Scientist: What surface does this binder cover, and what is it made of? The target is an ASCH domain-containing protein from Bacillota: MKGLIVRLPWIDYILDGFKTWEIRGSSTKNRGKIALIQSQSGLIVGTANLIDCKPLSLSEYQRSTSLHCIENCLEAPYKNMHAWILTDAVRLQTPIPYIHPQGAVIWVNLDKHEGLSLLNAS

The starting design is an 89-residue minibinder: NLFQEVRQYLRRVIAQLEEQQKLLNEYQYEEYYQRVARRARRRLMRIYRRAKAEGSKEAKRIVLLIEEIFYLMGLDPDDEEDDDYDDDQ

Computed backbone of the complex, before any changes:
Amino acid sequence: MKGLIVRLPWIDYILDGFKTWEIRGSSTKNRGKIALIQSQSGLIVGTANLIDCKPLSLSEYQRSTSLHCIENCLEAPYKNMHAWILTDAVRLQTPIPYIHPQGAVIWVNLDKHEGLSLLNAS
Amino acid sequence: NLFQEVRQYLRRVIAQLEEQQKLLNEYQYEEYYQRVARRARRRLMRIYRRAKAEGSKEAKRIVLLIEEIFYLMGLDPDDEEDDDYDDDQ
């Protein structure tokens, strides 16, 4: 299982069900159930299902505030915007600690984490 | 030797990332990091596949080094390569 690192406040918008479009600067081939990791917390705080990745024009980005929840979208945050489309976001009642690999910025490989069986059961 | 070449390549990649992190805002740095990580994966995967097939003691040492690099960067040798992988230079 892979964990996606997301910053505040956007991680909370995802976990609360408001934000289904995570805006990133490139595409991804990752699909299926992922862990959600709050940036700089050392904690897995939820899960979601990554179902699609869609390239965005500036106009599509500006018209999609109800999906990505970025209020000030006059300028693109990346040259090559993509919406990573998430469904079924679930906030964990008890966050799960993990060991952050020193070089991980976007994805964390959680295959060696002993506690992940609980996430797969839910 | 090939093991030392992989280590030297990793040190250069880390130095480039650290330098750019000081110059770029968070969004620019994330985009730069993704390009560097994708390029590093492509280069290291060629070495990884050859070393896995060779299976010698030295080759196994190189495999373990690359697997550790991938773990630290959040990469996976079993992942499919990104089709948008063409022109990031």

Colleague: The surface is mostly loops, with a few strand residues and a short helix near the target's C-terminus. All the structures and binding effects here are computed rather than measured, so they may be mistaken. We compare each binder mutant with the reference, the best design so far.

Scientist: What does Gln34 to Val do, in the binder's second helix?

Colleague: Predicted affinity rises sharply, and this mutant becomes the reference. The start has no reliable placement on the target, whereas Val34 rests against target Ser26. A compact nonpolar side chain may fit there better than a long polar one.

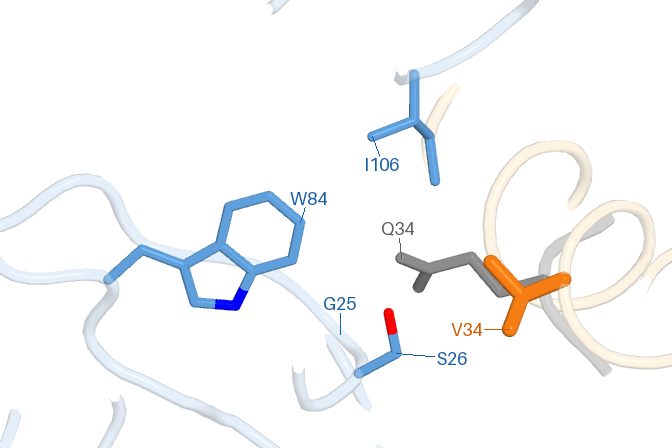
Gln34 to Val, with the old side chain gray, the new one orange, and target Gly25, Ser26, Trp84 and Ile106 blue. These views use one predicted model apiece and draw its polar contacts as dashes; the description keeps to bonds found in a majority of the models.

Scientist: And Asp84 to Asn, in the binder's tail?

Colleague: It scores below the reference, so Asp84 stays. The mutation removes a negative charge, but neither residue holds a lasting contact with the target, so contacts don't explain the drop.

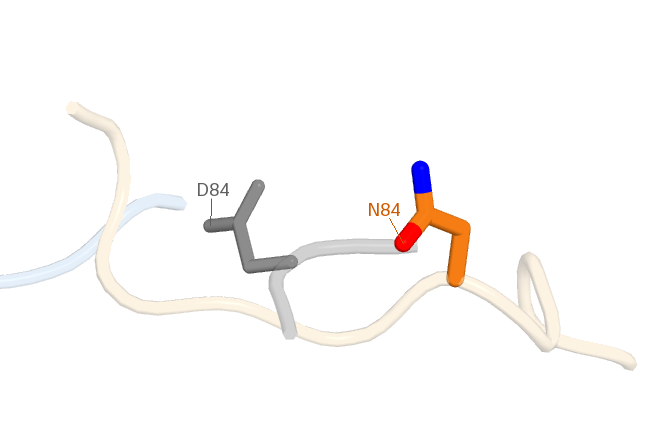
Asp84 to Asn, with the old binder overlaid on the new pose and no target residue near enough to draw.

Scientist: What about two loop mutations, Gly74 to Tyr and Asp79 to Tyr?

Colleague: Predicted affinity is essentially unchanged, and neither is kept. Gly74 only grazes target Ala104 and Trp107, while Tyr74, in a different pose, lies against target Arg24, Val105 and Ile106. Position 79 trades a salt bridge with target Lys2 for a brush with Gln40. Gain and loss may cancel.

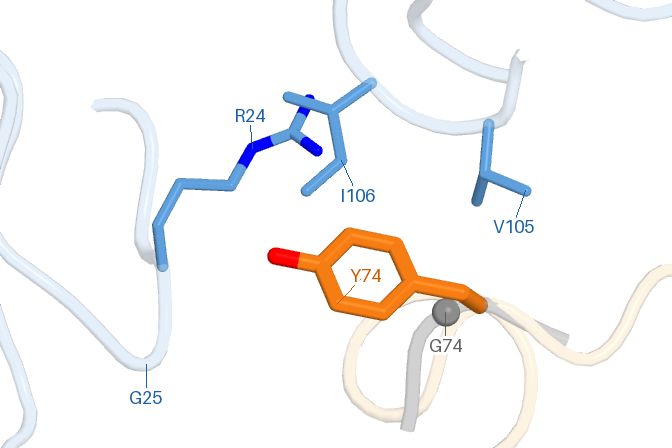
Gly74 to Tyr near target Arg24, Gly25, Val105 and Ile106, with the old binder overlaid on the new pose.

Scientist: How does Glu30 to Phe in the second helix fare, with Leu64 to Met in the third?

Colleague: The pair underperforms badly in silico and cannot be placed reliably. Glu30 forms a salt bridge with target Arg24 and a hydrogen bond to Tyr78, which a phenyl ring cannot supply. Leu64 has no regular target partner, so I suspect position 30, though the mutations aren't separated.

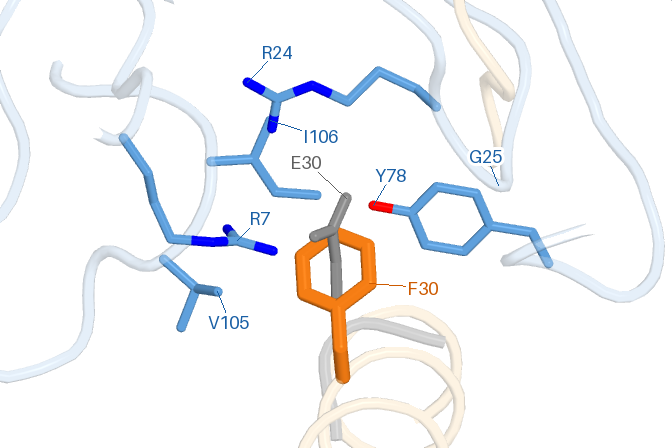
Glu30 to Phe, overlaid on the earlier pose, near target Arg7, Arg24, Tyr78 and Ile106.

Scientist: And Glu67 to Tyr, in the third helix?

Colleague: Predicted affinity falls steeply, and Glu67 stays. A charge gives way to a bulky ring, but neither side chain engages the target consistently, leaving the cause unclear.

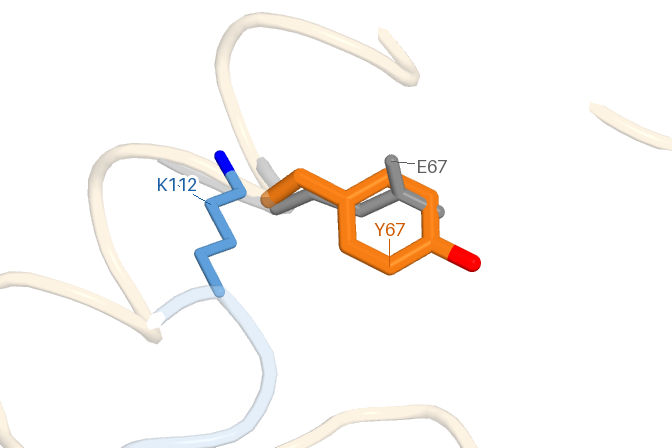
Glu67 to Tyr beside target Lys112.

Scientist: Suppose we combine Arg7 to Val, in the binder's first helix, with Asp76 to Leu in its tail?

Colleague: That mutant is expected to be a much weaker binder. Binder position 7 has no persistent contact in either design. Leu76 still touches target Lys2 but cannot form aspartate's salt bridge. The pose shifts, binder Tyr71 moves from target Pro101 to Asn109, and binder Leu72 loses its backbone hydrogen bonds with target Gly103 and Ala104. The charge pair may help align the binder, but either mutation could contribute.

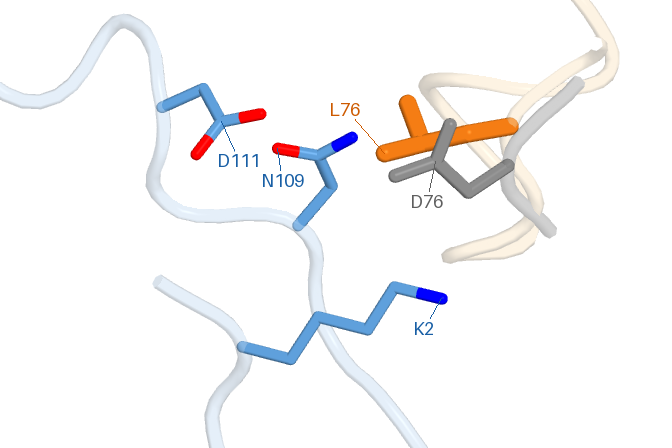
Asp76 to Leu with target Lys2, Asn109 and Asp111.

Scientist: What happens with Tyr71 to Phe, in the third helix?

Colleague: Predicted affinity decreases, so tyrosine stays. Without its hydroxyl, the ring leaves target Pro101 for Asn109 and Lys112. Binder Tyr29 and Leu72 pick up target Val105 and Pro101 respectively, but Leu72's backbone bonds disappear, as does binder Asp76's packing against Lys2. Those losses seem to outweigh the gains.

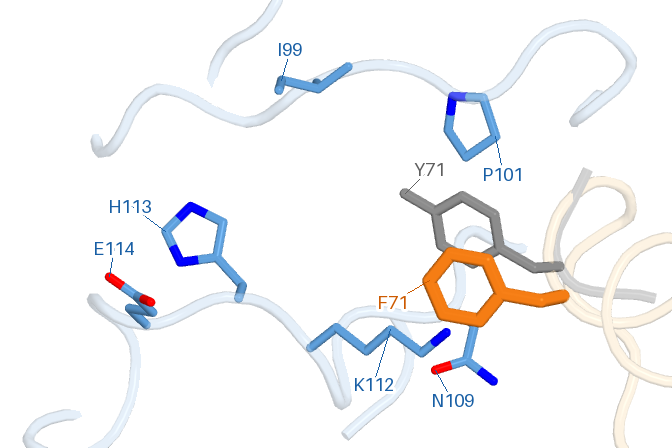
Tyr71 to Phe among target Pro101, Asn109, Lys112 and Glu114.

Scientist: And Met73 to Leu, in the same helix?

Colleague: It scores far above the reference and replaces it. Both side chains merely skim target Gly103 and Ala104. Elsewhere, binder Glu18 gains a hydrogen bond to target Gln102, and binder Tyr33 exchanges a hydrogen bond to the Gly103 backbone for contact with target Ile106. The less flexible leucine may help indirectly, by changing how the helices sit.

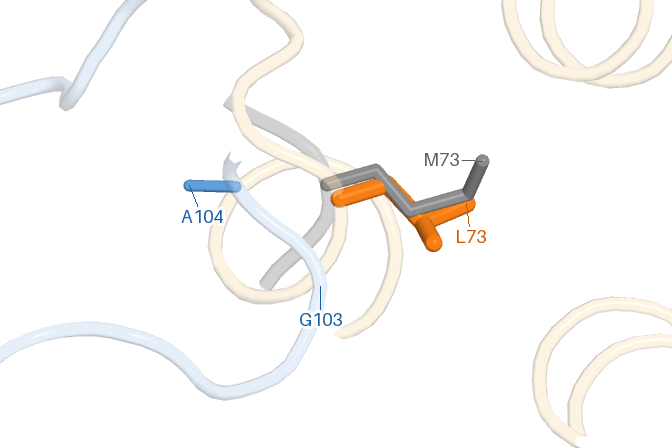
Met73 to Leu beside target Gly103 and Ala104.

Scientist: What about Tyr33 to Arg with Met45 to Leu, both in the second helix?

Colleague: This mutant scores far below the reference and has no dependable pose. It removes the ring covering target Val105 and Ile106, nonpolar residues that probably suit a charged side chain poorly. Met45 makes no sustained target contact, but this pair alone cannot assign the blame.

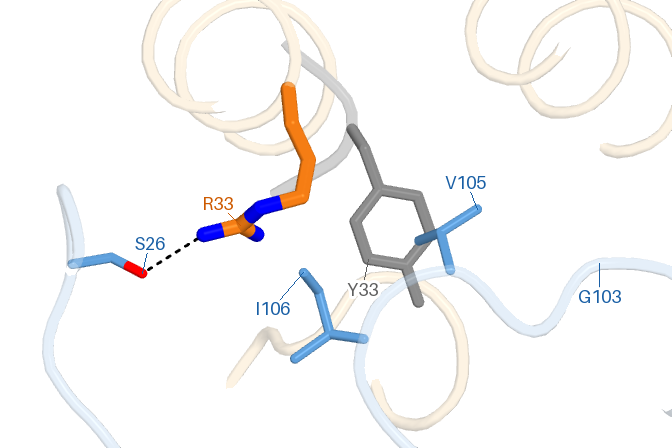
Tyr33 to Arg with target Ser26, Gly103, Val105 and Ile106.

Scientist: And Tyr33 to Phe?

Colleague: It underperforms in silico, and Tyr33 stays. Phenylalanine keeps target Val105 but loses Ile106. Binder Glu18 also loses its bond to Gln102, although binder Tyr71 and Asp76 gain hydrogen bonds to the target's Ile99 backbone and Asn109. The hydroxyl may help position the ring across both nonpolar residues.

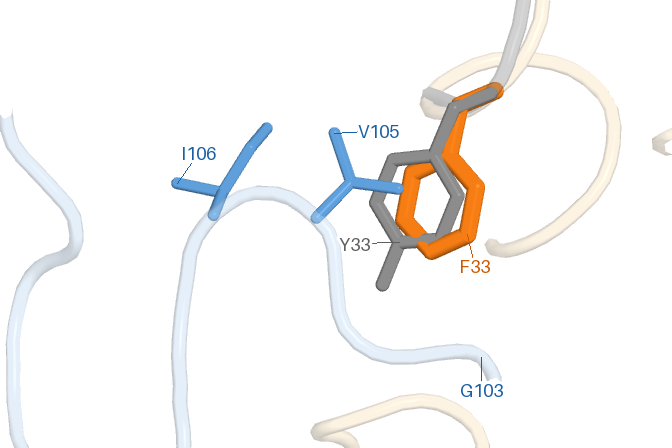
Tyr33 to Phe with target Gly103, Val105 and Ile106.

Scientist: Further along that helix, what does Arg38 to Leu do?

Colleague: Predicted affinity decreases greatly, so it is dropped. Arg38 lightly touches target Ser26 and Ser27, and leucine loses both, while binder Tyr33 regains its bond to the Gly103 backbone. A long polar side chain plausibly suits these serines, but such faint contacts hardly explain so large an effect.

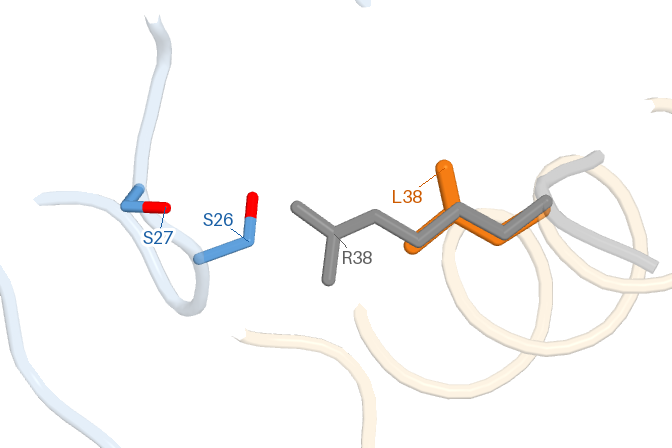
Arg38 to Leu near target Ser26 and Ser27.

Scientist: How about Leu10 to Ala in the first helix, with Leu72 to Tyr in the third?

Colleague: The pair outperforms the reference in silico, and both are carried forward. Tyr72 keeps the backbone bonds and adds packing against target Gln102, Gly103, Leu116 and Leu119. Ala10 just reaches Leu119, where Leu10 has no stable contact. Binder Phe3 now meets target Leu118, and binder Arg7 bonds to that residue's backbone and leans on Leu119. Binder Glu18's bond goes, but so does a like-charge approach between binder Asp76 and target Asp111. The larger ring and smaller alanine may together accommodate the target's short helix, though neither can be credited alone.

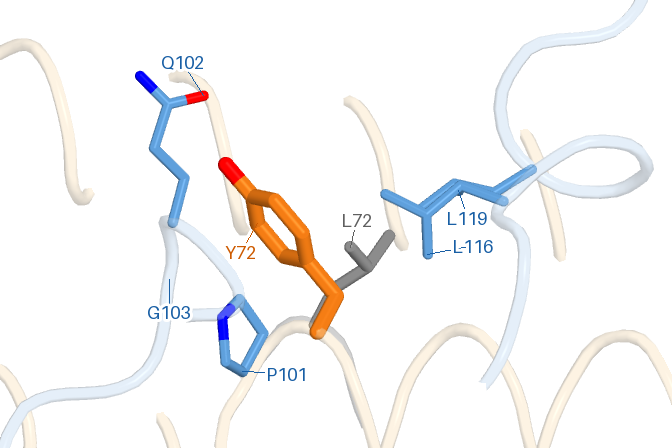
Leu72 to Tyr among target Pro101, Gln102, Gly103, Leu116 and Leu119.

Scientist: And Glu26 to Pro, early in the second helix?

Colleague: It scores about level with the reference, which stands. Glu26 lies against target Arg7 and forms a salt bridge, while proline hardly reaches it. Perhaps that bridge adds little, or proline, often comfortable at a helix's start, compensates.

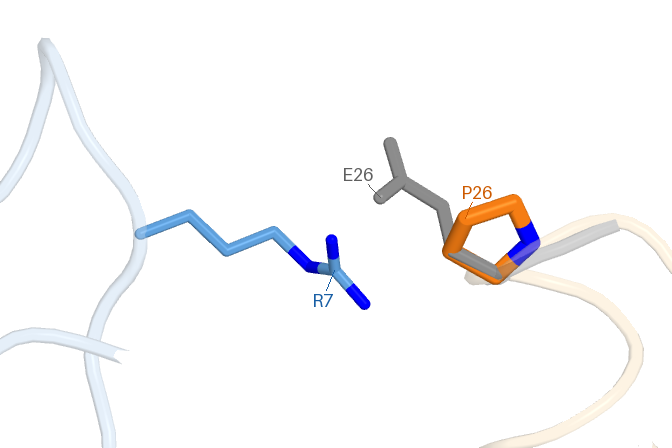
Glu26 to Pro beside target Arg7.

Scientist: In that helix again, what about Tyr27 to Lys with Tyr33 to Arg?

Colleague: Predicted affinity falls a long way, and the placement becomes uncertain. In the reference, Tyr27 covers target Pro77 and Tyr78, and Tyr33 covers Val105 and Ile106. Flexible charged side chains probably substitute poorly on these largely nonpolar patches.

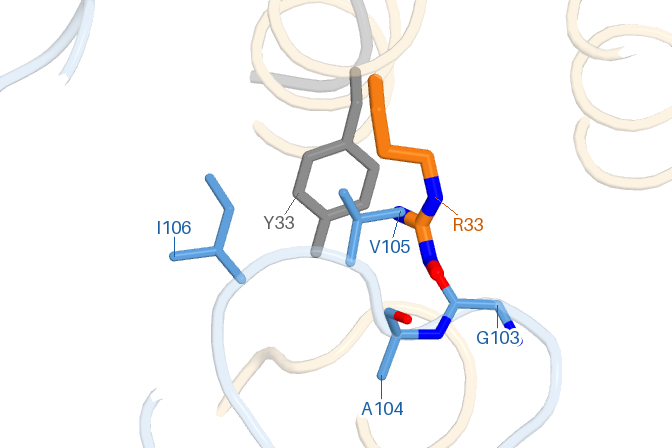
Tyr33 to Arg with target Gly103, Ala104, Val105 and Ile106.

Scientist: What does Tyr33 to Arg do alone?

Colleague: It scores far below the reference, so this mutation suffices for a large loss. Arginine hydrogen-bonds to the backbone of target Gly103 but abandons Val105 and Ile106, and binder Tyr72 loses its backbone bonds. With phenylalanine's milder decline, this suggests that the ring matters most and the hydroxyl adds to it.

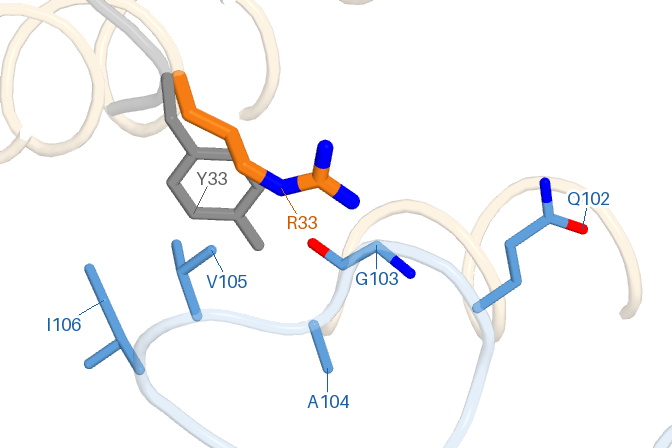
Tyr33 to Arg beside the target stretch from Gln102 to Ile106.

Scientist: And Tyr27 to Phe with Glu30 to Met?

Colleague: This mutant is expected to be a weaker binder and isn't kept. Phe27 retains target Pro77 and Tyr78. Met30 still touches target Ile106, but loses the Arg24 salt bridge and both the hydrogen bond and packing with Tyr78. That seems the likelier cause, although a cost from Phe27 cannot be excluded.

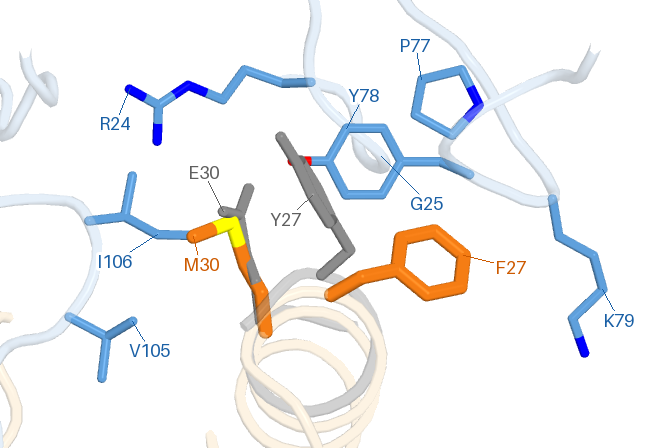
Glu30 to Met and Tyr27 to Phe with target Arg24, Pro77, Tyr78 and Ile106.

Scientist: Which design comes out best overall?

Colleague: The one carrying Leu10 to Ala, Gln34 to Val, Leu72 to Tyr and Met73 to Leu. Its predicted affinity is far above the start's, and its interface is modelled with confidence: NLFQEVRQYARRVIAQLEEQQKLLNEYQYEEYYVRVARRARRRLMRIYRRAKAEGSKEAKRIVLLIEEIFYYLGLDPDDEEDDDYDDDQ

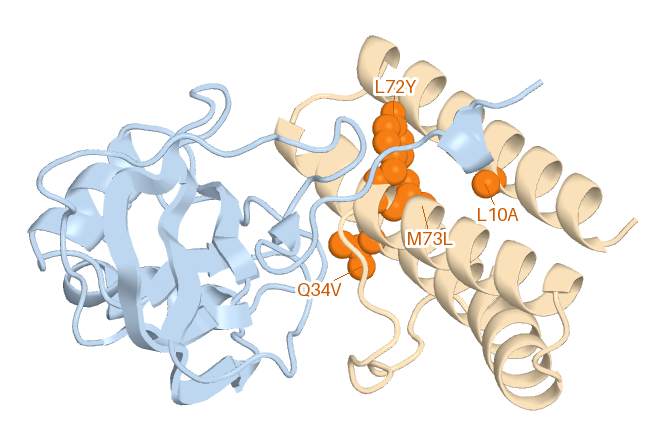
The final complex, with the target pale blue, the binder pale orange, and side chains that differ from the start as orange spheres.

Scientist: So what does this target want from a binder?

Colleague: On the binder's second helix, the predictions favor Tyr33 over target Val105 and Ile106, a ring at 27 against target Pro77 and Tyr78, and compact Val34 beside target Ser26. Polar partners flank them: Glu30 for target Arg24 and Tyr78, and Arg38 for the backbone of target Ser27.

On the third helix, they favor Tyr71 against target Pro101, leucine at 73, and Tyr72, alongside first-helix Ala10, pairing its backbone with target Gly103 and Ala104. Binder Phe3, Arg7, Leu65 and Glu68 engage the target's short helix, while acidic Asp76 and Asp79 meet target Lys2.

They disfavor arginine at binder position 33, phenylalanine at 33 or 71, and leucine at 38. Nonpolar replacements at 30 and 76 also look costly, though each appears only with another mutation. They also favor keeping Glu67 and Asp84, so a residue without an obvious partner is not automatically free to change.